Designing a nanobody against Csm2

The target is Csm2, a small bacterial protein that forms part of type III CRISPR complexes. The site is a mostly helical surface, with hydrophobic side chains set among charged and polar ones.

Target sequence: MTGNALSLNKQANELGQYFAQGGERDRLSSSQIRNVLDKLQRMKSFDLTKLQLLRPLLAYAAGRHGGKVKELQKISDQAIQMVQNDQHFVNFKNFFEAIVAYHRYHGGK

Starting nanobody: QVQLVESGGGLVQAGGSLRLSCAASGFTGSPIIMAWYRQAPGKEREWVAAISEDDGSPKYADSVKGRFTISRDNAKNTVYLQMNSLKPEDTAVYYCYVYFQRTYWGQGTQVTVSA

Structure prediction before any mutation:
């Protein structure tokens, strides 16, 4: 997560819109990723071990639910692999949480 | 330099068909998401269809299921939207949307369906 805050926010809004749209089977529901979101929200600072443990939780959610959860898993997994320091972690956490917030803003559940 | 170029729009009578293309260039890999959106005058832009990198599973808005088919040609980095049984309510500017490391939008191509 090496991008600047303005670019990351714009992308999160666009992804949130994308994830909020579609039929019941295709659109993302925040309940499908709640375990990952809860664990991420509790992280106060960069912890490489805890961050890497989010990757299998995302993969599990993607395998269980498919659809747009799988796409979010791929985007998030790539972003996690780019986190090398506290600033990258803050950027990732803000990005992931913003996607979820914009998803609800655009009418997702 | 990343570029998305849509083509295939035009005027068609209700019941007709069009095939939209979006040629993507400047990517150093395969996009995770390739999708089509549309925006009718006075309305918000809405998602129409998407296709993922990994399993190629197409996804559609309810309003177009059975009439539209999304596909991708990974060798050409091109996504297509085959639109059959077109209705006047399908009239809109159609936008290509791609995610690869960040989001990208095309310039749009006009589709007009006359009664």
């Amino acid at each position: 997560m090496t991008g600047n805050a303005l670019s990351l926010n714009k992308q999160a809004n666009e992804l949130g819109q994308y994830f909020a749209q579609g039929g019941e089977r295709d659109r993302l529901s925040s309940s499908q990723i709640r375990n990952v979101l809860d664990k991420l929200q509790r992280m106060k600072s960069f912890d490489l071990t805890k961050l890497q443990l989010l990757r299998p939780l995302l993969a599990y959610a993607a395998g269980r639910h498919g659809g747009k959860v799988k796409e979010l898993q791929k985007i998030s997994d790539q972003a996690i692999q780019m986190v090398q320091n506290d600033q990258h972690f803050v950027n990732f956490k803000n990005f992931f949480e913003a996607i979820v917030a914009y998803h609800r803003y655009h009418g997702g559940k | 330099q990343v570029q998305l170029v849509e083509s295939g729009g035009g005027l068609v009578q209700a019941g007709g068909s069009l095939r939209l293309s979006c040629a993507a260039s400047g990517f150093t890999g395969s996009p995770i998401i390739m999708a089509w959106y549309r925006q009718a005058p006075g309305k918000e832009r809405e998602w129409v269809a998407a296709i993922s990198e990994d399993d190629g599973s197409p996804k559609y808005a309810d309003s177009v299921k059975g009439r539209f088919t999304i596909s991708r040609d990974n060798a050409k980095n091109t996504v297509y939207l085959q639109m059959n049984s077109l209705k006047p309510e399908d009239t809109a500017v159609y936008y290509c949307y791609v995610y690869f490391q960040r989001t990208y939008w095309g310039q749009g191509t006009q589709v007009t369906v006359s009664a």

Nothing here is measured in an assay: the structures and all effects on binding are a model's predictions. Residues are numbered sequentially along each chain, not by an antibody scheme. Each mutant is made from, and compared with, the best nanobody so far, called the template.

1. Q: In the binder's CDR1, Ile32 rests against target Lys74 and Ile75. What does Ile32Arg do? A: It scores far below the template, and the model cannot place it reliably. A positive charge probably suits neither the hydrophobic isoleucine nor the like-charged lysine.

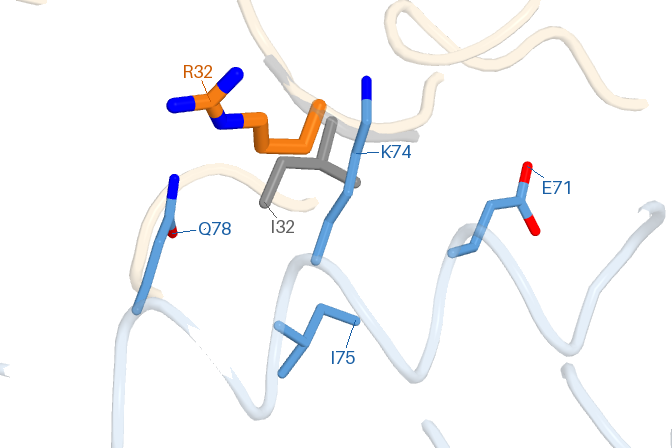
Ile32Arg laid onto the template's pose, with the old side chain gray, the new one orange, and target residues including Lys74 and Ile75 blue. Throughout, dashed lines are the polar contacts of just the one model drawn; the text follows the consensus of the predictions, so the two can differ.

2. Q: What about Ile32Val, Ile33Phe, Tyr99Thr and Thr103Phe together? Next to Ile32, Ile33 touches target Tyr18 and Glu71. In CDR3, Tyr99 covers target Leu15 and Ile75, while Thr103 touches Leu15 and hydrogen-bonds to Glu14. A: The set is computed to be strongly unfavorable, with no dependable pose. Disrupted hydrophobic packing is a plausible cause, but no single replacement can be blamed.

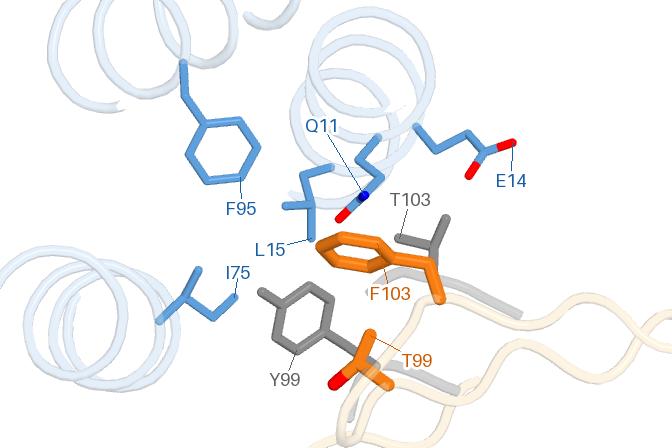
Thr103Phe and Tyr99Thr laid onto the template's pose, near target Glu14, Leu15 and Ile75.

3. Q: How do Ser30Val, Ile32Pro, Arg102Thr and Thr103Arg fare? Ile32 and Thr103 hold the contacts just described, Ser30 has no steady partner, and Arg102 grazes target Gln11. A: The mutant underperforms in silico. Its placement is uncertain, so contacts cannot say why.

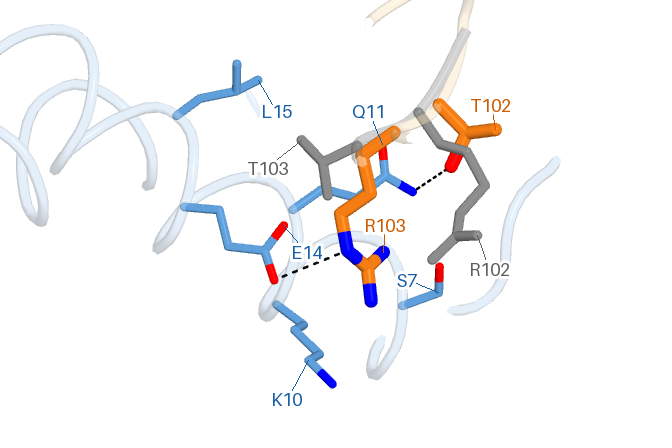
Thr103Arg and Arg102Thr near target Gln11, Glu14 and Leu15.

4. Q: Ala50 in CDR2 sits against target Tyr18. What follows from Ala50Phe? A: It scores above the template and takes its place. The ring keeps Tyr18 and reaches target Lys68, probably burying more surface. Binder Lys59 gains a salt bridge to target Asp26, and Thr103 a backbone hydrogen bond to target Gln11, although binder Trp47 and Ser52 loosen from Tyr18 and Glu71, respectively.

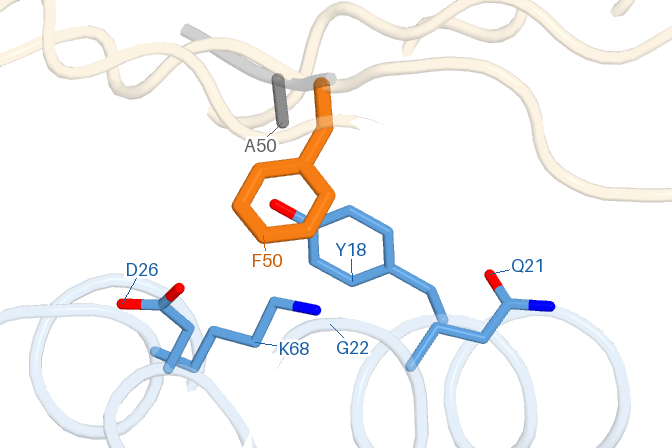
Ala50Phe beside target Tyr18 and Lys68.

5. Q: Phe50 and Tyr99 lie against the target, while binder Phe100 only brushes target Gln78, and Arg102 skims target Ser7 and Gln11. What happens with Phe50Arg, Tyr99Gly, Phe100Leu and Arg102Glu? A: By the model, this mutant is much less likely to bind, and no clear pose emerges. Losing three aromatic rings at once may be the cause.

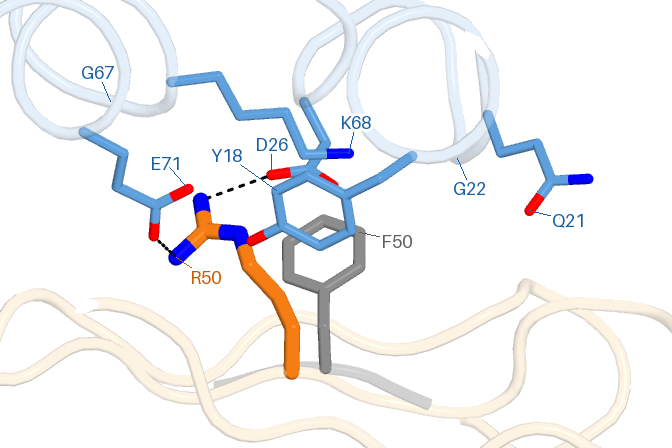
Phe50Arg near target Tyr18, Asp26 and Lys68.

6. Q: Phe50 spans target Tyr18 and Lys68. How does Phe50Val compare? A: It scores below the template. Valine still meets Tyr18 but loses Lys68, which suggests that the ring's reach is useful in this template.

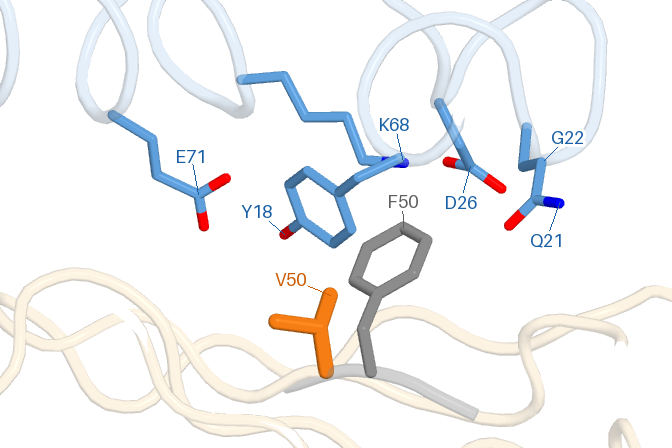
Phe50Val with target Tyr18 and Lys68.

7. Q: Phe100 in CDR3 makes only glancing contact with target Gln78. What does Phe100Gly do? A: It is computed to be highly unfavorable, leaving the pose unresolved. So faint a contact does not explain the drop; glycine may make the loop too flexible.

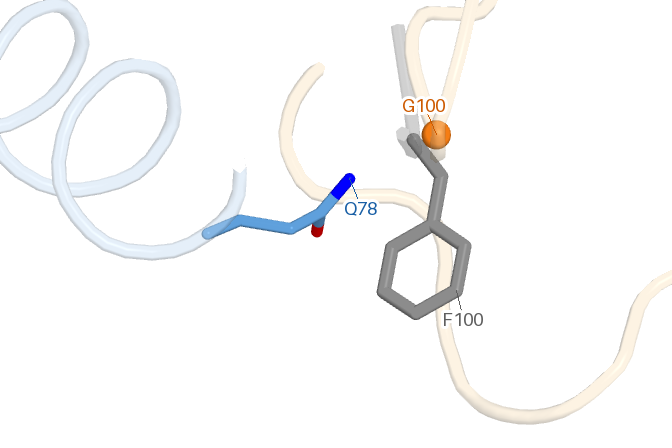
Phe100Gly near target Gln78.

8. Q: Ser52 in CDR2 now scarcely reaches target Glu71. What comes of adding a methyl group with Ser52Thr? A: The mutant scores far below the template and has no trustworthy pose. The contacts offer no clear reason, though a branched side chain might crowd the loop.

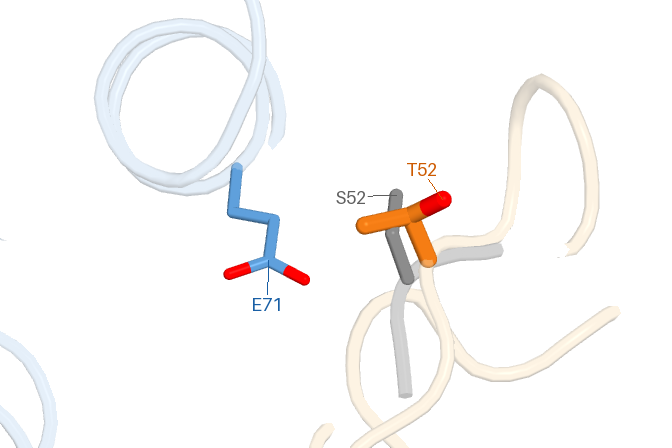
Ser52Thr beside target Glu71.

9. Q: Asp54 in CDR2 forms a salt bridge with target Lys70. How does the longer acid of Asp54Glu do? A: It underperforms in silico. The glutamate touches target Lys70 and Glu71, but its salt bridge moves to Lys74. Elsewhere, binder Ile32 gains target Gln78 and Thr103 loses target Leu15. The extra length may bring the charge too near Glu71.

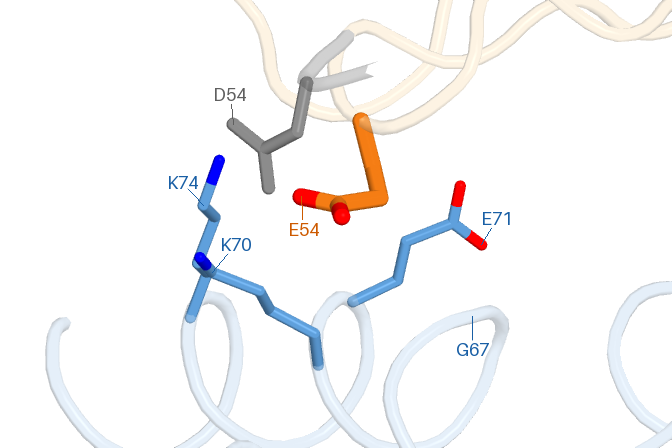
Asp54Glu among target Lys70, Glu71 and Lys74.

10. Q: Ile32 now nestles against target Glu71, Lys74 and Ile75. What about its isomer, through Ile32Leu? A: Binding becomes far less likely by the model, which settles on no pose. Size and hydrophobicity hardly change, so isoleucine's shape is probably what matters.

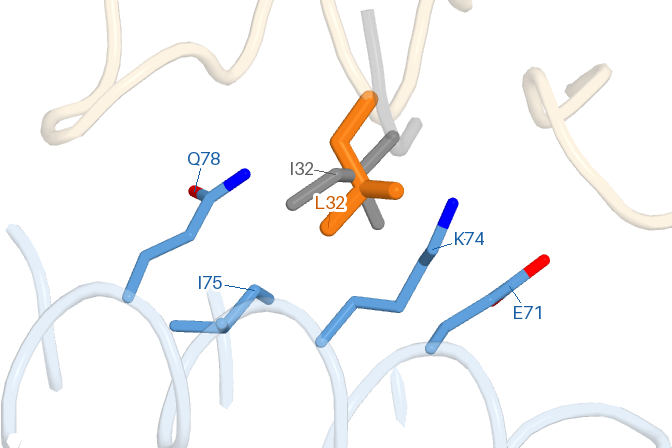
Ile32Leu with target Glu71, Lys74 and Ile75.

11. Q: Thr103 hydrogen-bonds to target Gln11 and Glu14 and touches Leu15. What does removing a methyl group with Thr103Ser do? A: The replacement is computed to be favorable and joins the template. Serine keeps both hydrogen bonds and gives up Leu15, while binder Asp54 gains contacts with target Gly66 and Gly67. The polar bonds seem to matter more here than the methyl's packing.

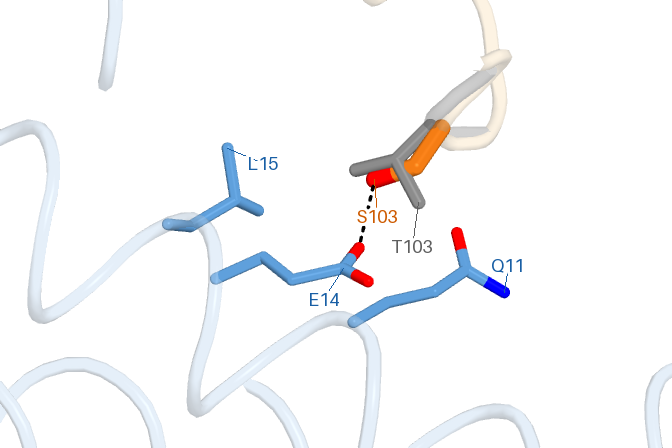
Thr103Ser beside target Gln11, Glu14 and Leu15.

12. Q: What is the effect of Phe50Ala, Lys59Tyr, Tyr97Trp and Phe100Pro? In CDR2, Phe50 touches target Tyr18 and Lys68, and Lys59 pairs with target Asp26. In CDR3, Tyr97 grazes target Glu14 and Leu15, and Phe100 now leans on target Gln78. A: The mutant far outperforms the template in silico, and all four replacements carry forward. Trp97 hydrogen-bonds to Glu14 and presses against Leu15, as suits an indole's NH and broad ring. Pro100 makes a backbone hydrogen bond with Gln78 and may stiffen the loop. Tyr59 contacts Asp26 and Lys68, while Ala50 keeps only Tyr18. The credit cannot be divided among them.

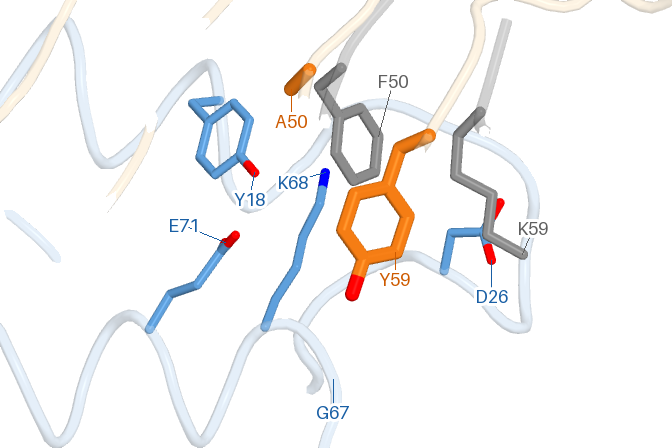
Lys59Tyr and Phe50Ala near target Tyr18, Asp26 and Lys68.

13. Q: How do Ile32Glu, Tyr59Gln, Trp97Arg and Arg102Gln fare? The first three alter packing around target Ile75, Lys68 and Leu15, respectively, and Arg102 now hydrogen-bonds to target Ser7 and touches Gln11. A: The mutant scores far below the template, with no reliable placement. Putting charges against hydrophobic surface is one likely cost.

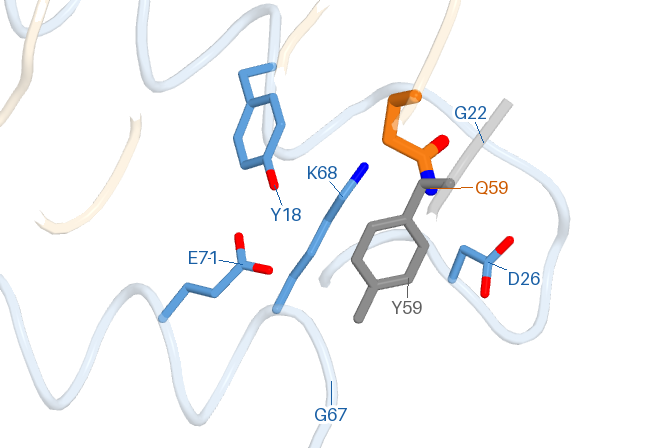
Tyr59Gln near target Asp26 and Lys68.

14. Q: Tyr59 lies against target Asp26 and Lys68. What does Tyr59Ser change? A: It scores about level with the template, which keeps its tyrosine. Serine only skims Lys68, and binder Asp54 stops packing against target Lys74. The ring at 59 thus seems to contribute little to the earlier gain.

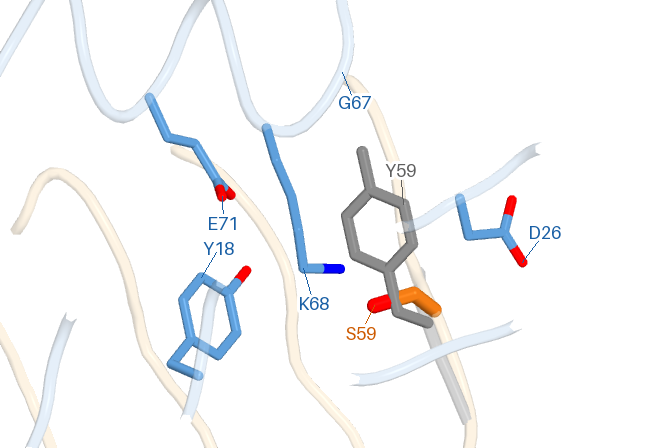
Tyr59Ser with target Asp26 and Lys68.

15. Q: Pro100 has a backbone hydrogen bond with target Gln78. How does Pro100Asn compare? A: It is computed to be unfavorable. Asn100 and binder Gln101 both hydrogen-bond to Gln78, but Arg102 loses target Ser7 and Gln11. As with glycine here, the likely issue is the shape of the loop.

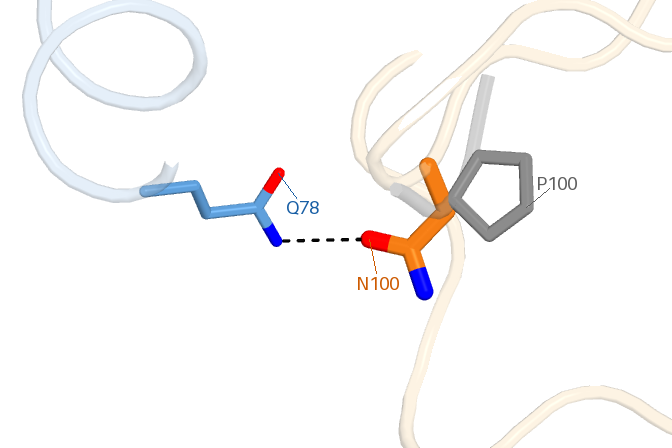
Pro100Asn beside target Gln78.

16. Q: Ser52 touches target Glu71, while Pro100, Arg102 and Ser103 between them hydrogen-bond to target Gln78, Ser7, Gln11 and Glu14. What results from Ser52Asp, Pro100Glu, Arg102Phe and Ser103Pro? A: The mutant underperforms by a wide margin in silico, and its pose is uncertain. An acid facing Glu71 and the loss of hydrogen-bond donors in CDR3 could both contribute.

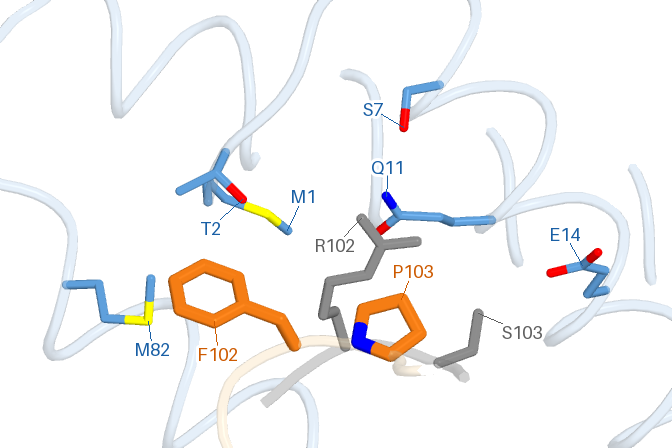
Arg102Phe and Ser103Pro near target Ser7, Gln11 and Glu14.

The best design is mutant 12, which scores far above the start and has a confidently predicted interface. It carries Lys59Tyr, Tyr97Trp, Phe100Pro and Thr103Ser, with position 50 back to alanine.

Final sequence: QVQLVESGGGLVQAGGSLRLSCAASGFTGSPIIMAWYRQAPGKEREWVAAISEDDGSPYYADSVKGRFTISRDNAKNTVYLQMNSLKPEDTAVYYCWVYPQRSYWGQGTQVTVSA

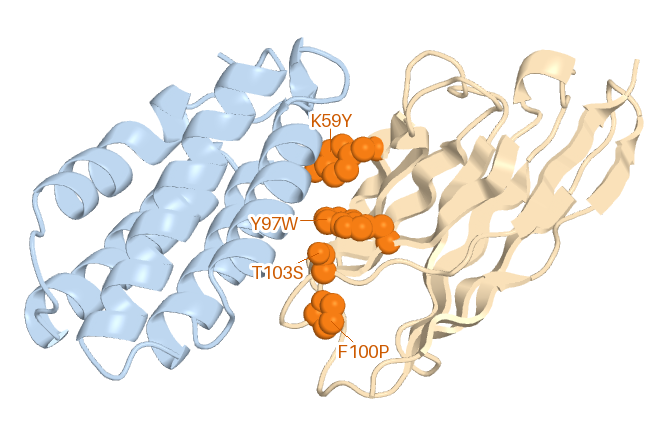
The final complex, with the target pale blue, the binder pale orange and the side chains that differ from the start as orange spheres.

The predictions favor a binder that covers the target's hydrophobic residues with well-fitted side chains: Ile32 on target Ile75, Ile33 on target Tyr18, and the aromatic Trp97 and Tyr99 on target Leu15. Around these they favor short polar groups, with Asp54 pairing with target Lys70 and Lys74, and Ser103 bonding to target Gln11 and Glu14. Proline suits binder position 100, and serine suits 52. Position 59 accepts tyrosine or serine, and phenylalanine at 50 helps in one setting, though the best design does without it.

The predictions argue against arginine or even leucine at 32, threonine at 52, a longer acid at 54, and glycine or asparagine at 100. With less certainty, since those replacements come in groups, they also argue against trading the packing aromatics for charged or tiny residues.